The target is a DUF2945 domain-containing protein from Paenibacillus.

Target sequence: MSKFKKGDAVQWTSQGQGRTTTKRGTVHIKVLAMRNPGHFLPEGTKKSHIKFDLRVAEFERFIIAVPRGGKSQIIDYYCPRPSLLQLVEEGDNQ

Starting minibinder sequence: SEDYRRAYREVFAALSPADQAALQEAYRRIKAGVRRIRGLPFREQVRYLDGYVAELRRRFGLPSSYASQILDLILEEVAAEQ

Predicted complex (target, then binder):
């Protein structure tokens, strides 16, 4: 069965520009192998809010919705390698 | 999966009887197409799958996510035939 489902709170660690960053978000949707991930983003999602390359993969993966936080209403969408994702248990947020 | 089946039922229930019949026909035809393309190279399969999503969107006025989940239901059914 799939490792994650829509609505799961997840986190992962990524590196960029010599930094390690932990991001946390909600599973938006599963994308099966060979499927175009752009087809699974909400209608009208701005390109600047898509934080991954929209190329097709040979493996199942998950689009993660990450609010920018604070007073911002912006949601950024990520698609990290599935092996990097860790479930954040419900109620684990404090 | 139950999520894909739910998406299909929601789309179906919102259509006129004529469009319901058209969706059932498209479903059968796309399913047959999915069976036929399984031996093709990866990029060819992707091209056909994207085409099926586009067809569902145009014919039934569906958001991309609904059309995509209907295709995923078909893919699951074909995979289960193995």

All structures and binding outcomes here are computed predictions, with nothing measured.

The first design changes the binder's Phe42 to Tyr and Leu75 to Ile. Phe42, in helix 3, rests against the target's Met34, Val56, Ala57 and Glu58, while Leu75, in helix 4, only grazes its Arg35. Of the two, the starting design and this variant, neither is predicted to be the better binder.

Tyr42 hydrogen-bonds to the Val56 backbone but leaves Ala57, Ile75 reaches the target's Leu32, and the binder's Ser68 loses its backbone hydrogen bond to Arg35. The gains and losses may cancel, and the starting design stays.

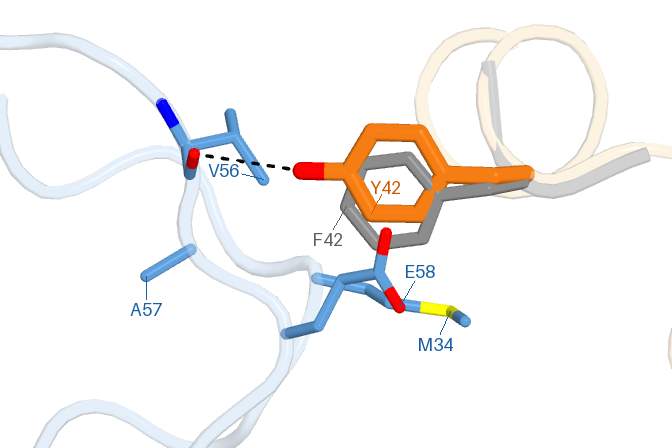
Phe42 to Tyr near Met34, Val56, Ala57 and Glu58, with the old side chain gray, the new one orange and target residues blue. The close-ups each come from a single predicted structure, whose polar contacts are dashed; only those that persist from model to model count as bonds in the text.

Next come Leu49 to Ala, in helix 3, and Leu75 to Asp. Both leucines brush the target's Arg35, and Leu49 also brushes Met34. Together, the substitutions greatly weaken predicted binding. No reliable complex emerges, so there are no new contacts to inspect. Losing nonpolar bulk at both sites may matter more than those light contacts suggest.

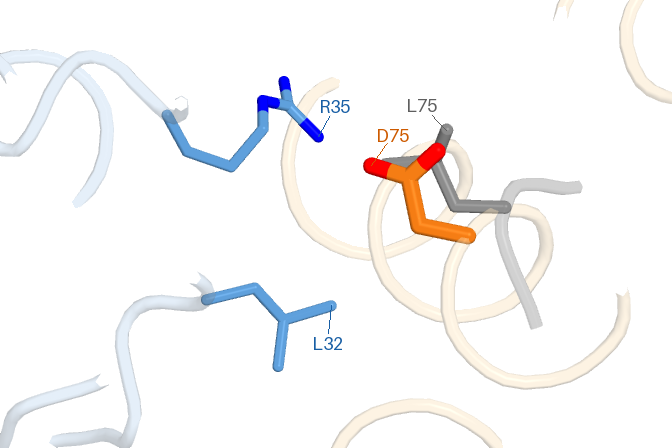
Leu75 to Asp beside the target's Leu32 and Arg35.

Again from the starting design, Leu49 goes to Tyr and Ser68 to Ala. Leu49 sits at the fringe of the target's Met34 and Arg35, while Ser68, in helix 4, touches Phe40 and hydrogen-bonds to Arg35 through its backbone. So here's the deal with this variant: it is predicted to bind far better.

Tyr49 now lies firmly against Met34 and Arg35, and Ala68 keeps the serine's contacts. A broad ring suits the long, flexible side chains of methionine and arginine, though alanine's preference for helices could also contribute. This becomes the best design so far, and both substitutions carry forward.

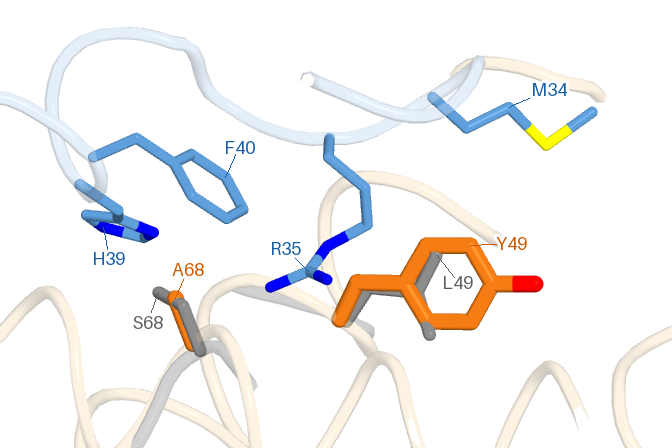
Ser68 to Ala and Leu49 to Tyr, with the target's Met34, Arg35, His39 and Phe40.

The following design changes Tyr49 to Gln and Val53 to Tyr. Tyr49 covers the target's Met34 and Arg35, and Val53, a turn further along helix 3, meets His39. This variant is expected to bind much more weakly than the best design so far. It has no convincing modelled placement. Glutamine gives up the ring, and tyrosine may be too large for the space beside His39.

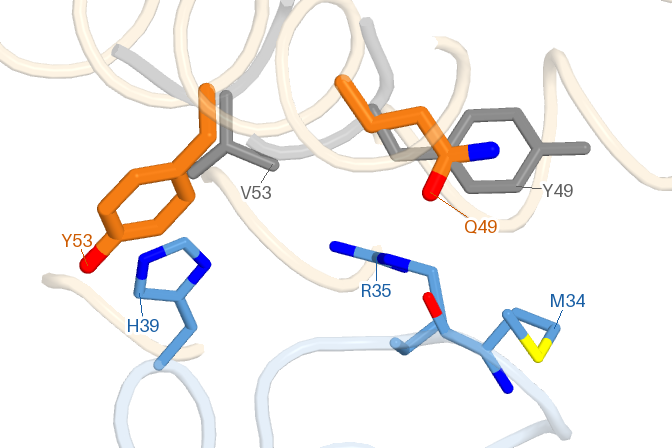
Tyr49 to Gln and Val53 to Tyr near the target's Met34, Arg35 and His39.

Asp50 to Phe is paired with Pro63 to Ala. Asp50, in helix 3, touches the target's His39, and Pro63, in the loop before helix 4, leans on its Glu43. Of the two, the best design so far and this variant, the former is by far the better predicted binder. The variant's position on the target is uncertain. It may miss a polar partner for His39, or proline's stiffening of the loop.

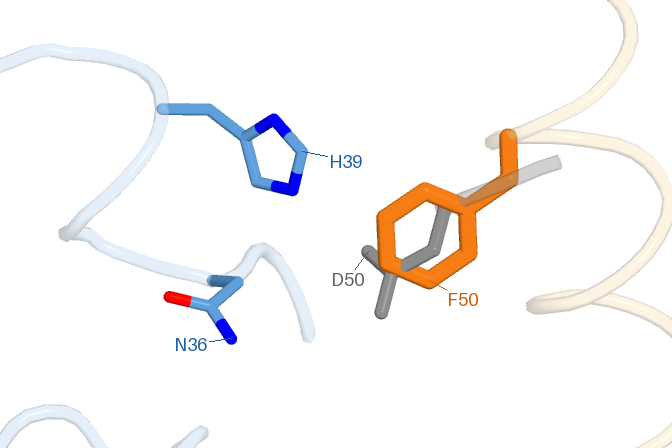
Asp50 to Phe beside the target's Asn36 and His39.

Within helix 4, the next substitutions are Tyr66 to His and Ala68 to Gly. Tyr66 has no consistent target contact, while Ala68 touches Phe40 and makes the backbone hydrogen bond to Arg35. The pair leaves predicted binding essentially unchanged.

His66 also lacks a steady partner. Gly68 keeps the hydrogen bond, which needs no side chain, but loses Phe40, and the binder's Pro63, Ser64 and Asp72 each shed a contact. Those losses do not explain the even result. Neither substitution is kept.

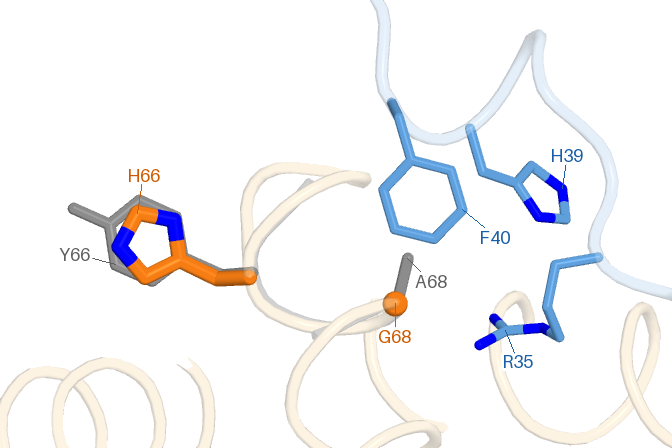
Ala68 to Gly and Tyr66 to His, with the target's Arg35, His39 and Phe40.

Another design tries Asp50 to Gly and Pro63 to Glu, replacing residues that touch the target's His39 and Glu43, respectively. Here's the deal: it is expected to bind far worse, and no dependable complex is found. Glycine can loosen a helix, and a new glutamate could repel Glu43. Since positions 50 and 63 again change together, their effects cannot be separated.

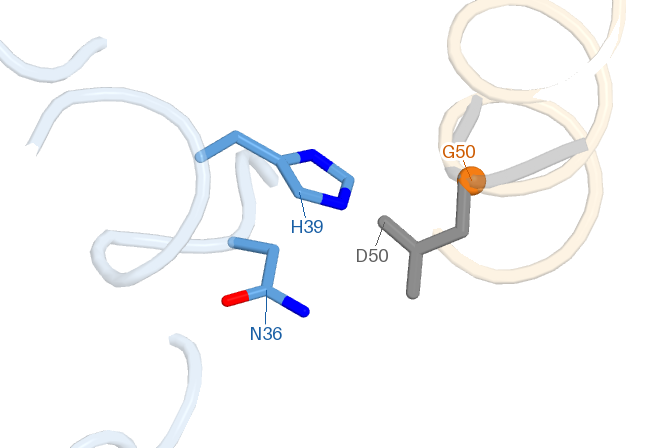
Asp50 to Gly near the target's Asn36 and His39, with the variant laid onto the earlier design's pose.

Now Tyr49 goes to Asp and Ser64 to Thr. Tyr49 lies over the target's Met34 and Arg35, while Ser64, at the start of helix 4, touches His39 and hydrogen-bonds with both the His39 backbone and Glu43. The variant is predicted to show weaker binding than the best design so far.

Asp49 hardly reaches Arg35 and misses Met34, and Thr64 loses the hydrogen bond to His39. The binder's Leu75 moves onto Arg35, but its Phe42 pulls away from Val56, Ala57 and Glu58. An opposite charge near Arg35 seems a poor replacement for a ring, though threonine may share the blame.

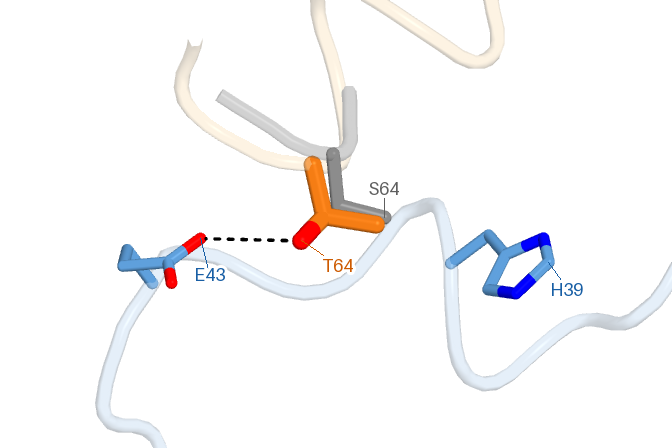
Ser64 to Thr beside the target's His39 and Glu43.

The next pair is Gln45 to Arg and Asp72 to Ser. Gln45, in helix 3, sits against the target's Met34. Asp72, in helix 4, touches Leu32 and Phe40 and forms a salt bridge with Arg35. Between the best design so far and this variant, the better predicted binder is the variant, by a wide margin.

Arg45 stays on Met34, while Ser72 keeps Leu32 and trades the salt bridge for a hydrogen bond. Helix 1 gains contacts: the binder's Asp3 touches the target's Lys6 and hydrogen-bonds to its backbone, and Tyr4 meets the target's Ile29. Phe42 loses Ala57, and Ser64 no longer presses against His39. A small, neutral residue at 72 may let the binder settle more fully, but Arg45 could matter too. Both carry forward in the new best design so far.

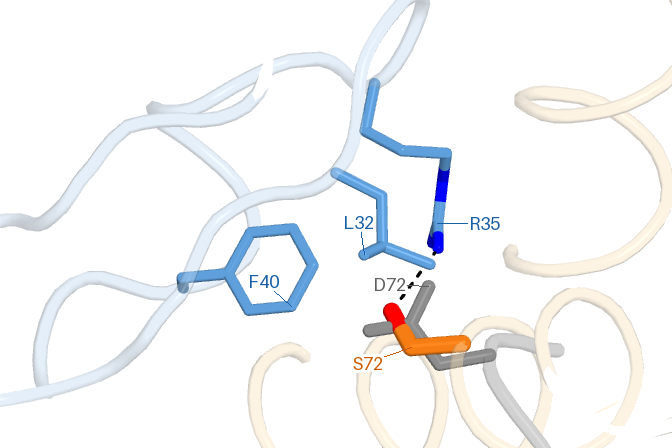
Asp72 to Ser among the target's Leu32, Arg35 and Phe40.

From there, Leu71 goes to Tyr and Ser72 to Glu. Both original residues contact the target's Arg35, and Ser72 also touches Leu32. These substitutions sharply weaken predicted binding, leaving no trustworthy bound arrangement. Although glutamate could in principle pair with Arg35, enlarging both neighbors may crowd it.

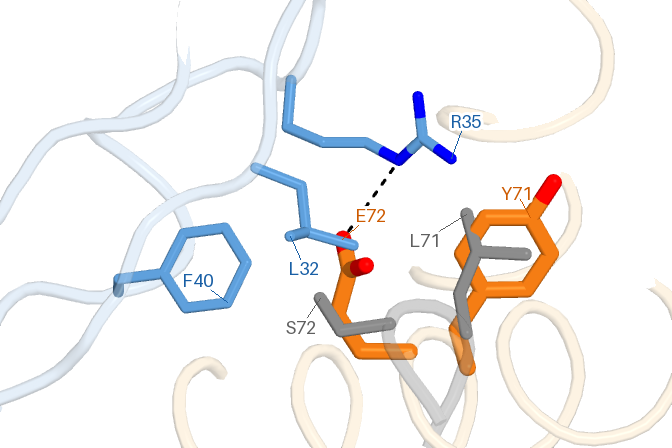
Ser72 to Glu and Leu71 to Tyr near the target's Leu32, Arg35 and Phe40.

The next design combines Ser72 to Asp with Leu75 to Ala. Both positions currently contact the target's Leu32 and Arg35. So here's the deal with this one: its modelled binding is far worse.

Asp72 restores the salt bridge, and the binder's Asp50 and Ser64 gain contacts with His39. However, Ala75 loses Leu32 and scarcely reaches Arg35, and the helix 1 contacts with Lys6 and Ile29 disappear. Those contacts arrived when Asp72 left, which suggests aspartate hinders them, although the shortened side chain at 75 may also be costly.

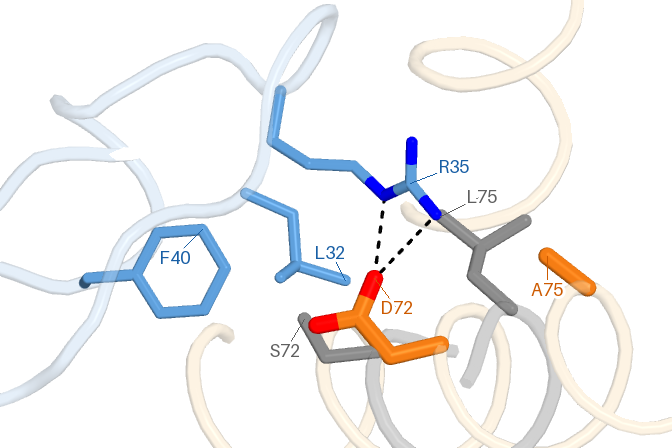
Ser72 to Asp and Leu75 to Ala, with the target's Leu32, Arg35 and Phe40.

Val53 to Phe comes with Glu76 to Arg. Val53 touches the target's His39, and Glu76, in helix 4, forms a salt bridge with its Lys30. This variant is predicted to bind far more weakly than the best design so far. No clear binding mode appears. A ring at 53 may again be too bulky, and arginine would put a positive charge next to positive Lys30.

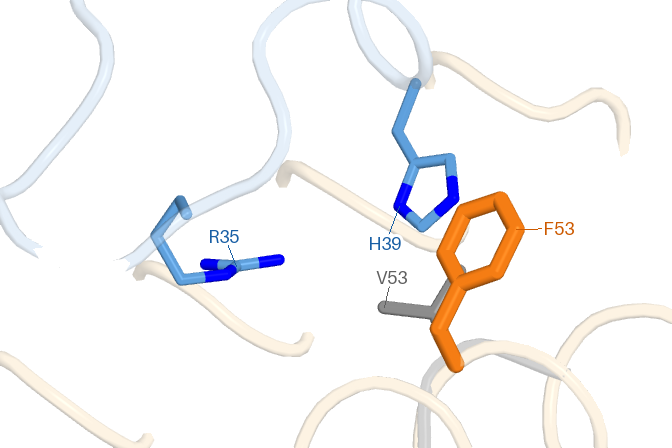
Val53 to Phe near the target's Arg35 and His39, with the variant laid onto the earlier design's pose.

Next are Asp3 to Trp and Ser72 to Met. Asp3 holds the target's Lys6, partly through a hydrogen bond to its backbone, and Ser72 sits against Leu32 and Arg35. Of the two designs, the best so far is the much better predicted binder. The variant cannot be placed with confidence, perhaps because both sites trade a compact polar group for a larger, greasier one.

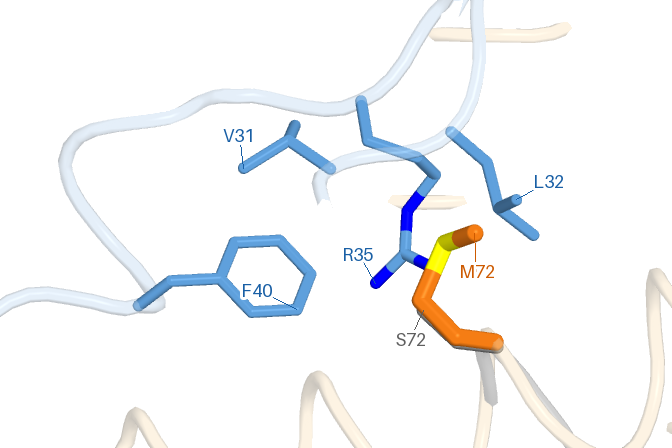
Ser72 to Met near the target's Val31, Leu32, Arg35 and Phe40, with the variant laid onto the earlier design's pose.

Tyr49 to Gln returns, this time with Gln69 to Ile. Tyr49 covers the target's Met34 and Arg35, and Gln69, in helix 4, touches Ile29 and Phe40. The combination weakens predicted binding.

Gln49 only skims Arg35, and Ile69 keeps Phe40 but loses Ile29. The binder's Arg45 also leaves Met34, and its Phe42 leaves Val56 and Glu58. Phe42 slipped with Asp49 too, so the tyrosine may help seat this end of helix 3.

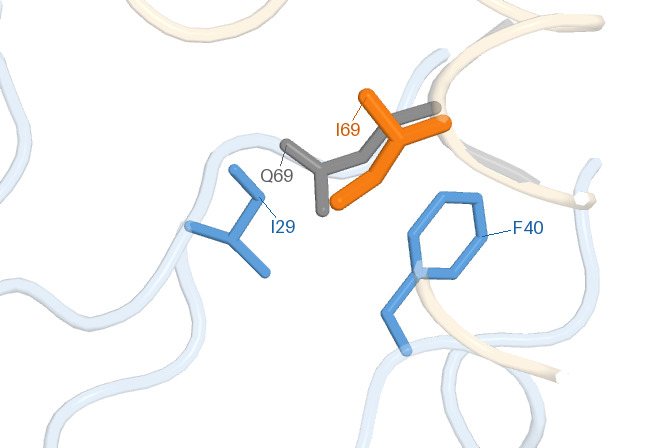
Gln69 to Ile beside the target's Ile29 and Phe40.

Another design changes Asp3 to Gln and Ser72 to Trp, replacing the binder's contact with the target's Lys6 and its hydrogen-bond partner for Arg35. The deal here is that predicted binding is far worse, with no credible complex. Tryptophan probably needs more room than position 72 offers, and glutamine removes a negative charge near Lys6.

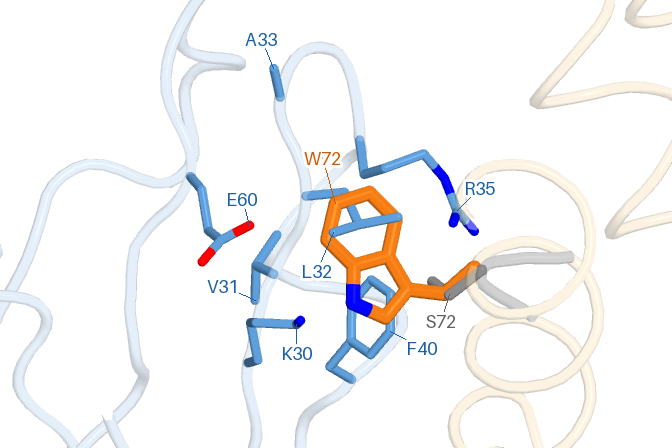
Ser72 to Trp among the target's Lys30, Val31, Leu32, Ala33, Arg35, Phe40 and Glu60, with the variant laid onto the earlier design's pose.

In helix 3, Arg45 to Phe is paired with Tyr49 to Phe. Both original residues lie against the target's Met34, and Tyr49 also meets Arg35. The variant is expected to show much weaker binding than the best design so far.

Both phenylalanines contact Arg35 and abandon Met34. The binder's Ser64 gains a hydrogen bond to His39, but Ala68 loses its bond to Arg35, Asp50 leaves His39 and Phe42 leaves Glu58. A ring at 49 is apparently not enough: its hydroxyl may matter, or Phe45 may shift the helix.

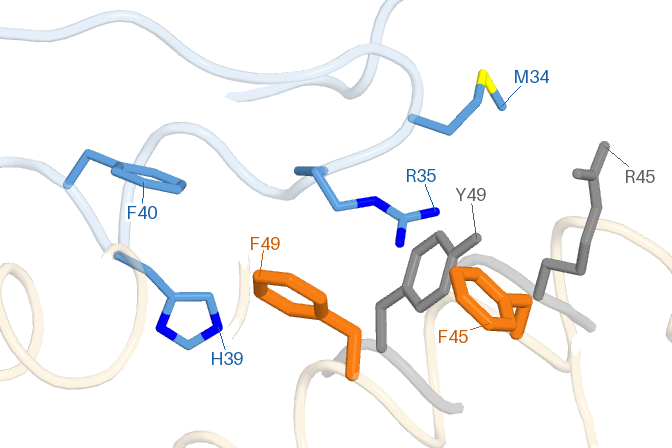
Tyr49 to Phe and Arg45 to Phe, with the target's Met34, Arg35, His39 and Phe40.

Then come Val46 to His and Ser72 to Gly. Val46, in helix 3, nestles against the target's Met34 and Val56, and Ser72 contacts Leu32 and Arg35. Of the two, the best design so far and this variant, the former is predicted to bind better.

His46 keeps only Val56, and Gly72 makes just glancing contact. The binder's Tyr49 loses Met34 and Phe42 loses Glu58, although Tyr4 and Ser65 gain contacts with Phe40. Histidine may suit this nonpolar spot poorly, and glycine lacks the hydroxyl to hold Arg35.

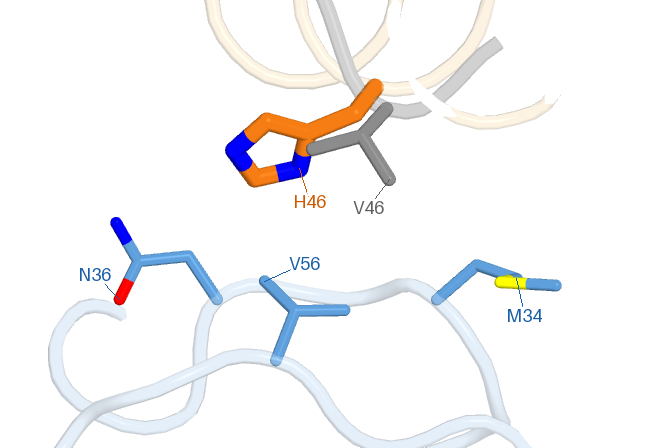
Val46 to His near the target's Met34, Asn36 and Val56.

The best design overall carries Gln45 to Arg, Leu49 to Tyr, Ser68 to Ala and Asp72 to Ser. It is predicted to bind far better than the starting design, with a confidently modelled interface.

Final sequence: SEDYRRAYREVFAALSPADQAALQEAYRRIKAGVRRIRGLPFRERVRYYDGYVAELRRRFGLPSSYAAQILSLILEEVAAEQ

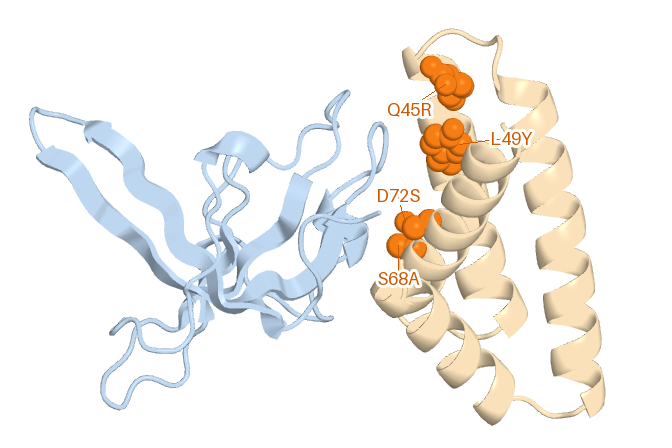
The final complex, with the target pale blue, the binder pale orange and side chains that differ from the start as orange spheres.

The predictions favor a binder that covers the target's Met34 and Arg35, though substitutions always came in pairs, so individual preferences are inferences. Around Met34, that means a ring at binder position 42, the long arginine at 45, a compact nonpolar valine at 46 and tyrosine at 49. Around Arg35, it means leucines at 71 and 75, a small residue at 68 and a small, neutral hydrogen-bonding serine at 72.

The target's His39, Phe40 and Glu43 are met by the binder's Asp50, Val53, Arg57, Pro63, Ser64, Ser65 and Gln69, with the serines supplying hydrogen bonds. At the other edge, acidic Asp3 and Glu76 suit the target's Lys6 and Lys30, while Tyr4 lies on Ile29, Lys30 and Leu32. The predictions argue against bulk at 53 or 72, against shrinking 49 or 75, and against pursuing a salt bridge to Arg35 at the expense of the surrounding fit.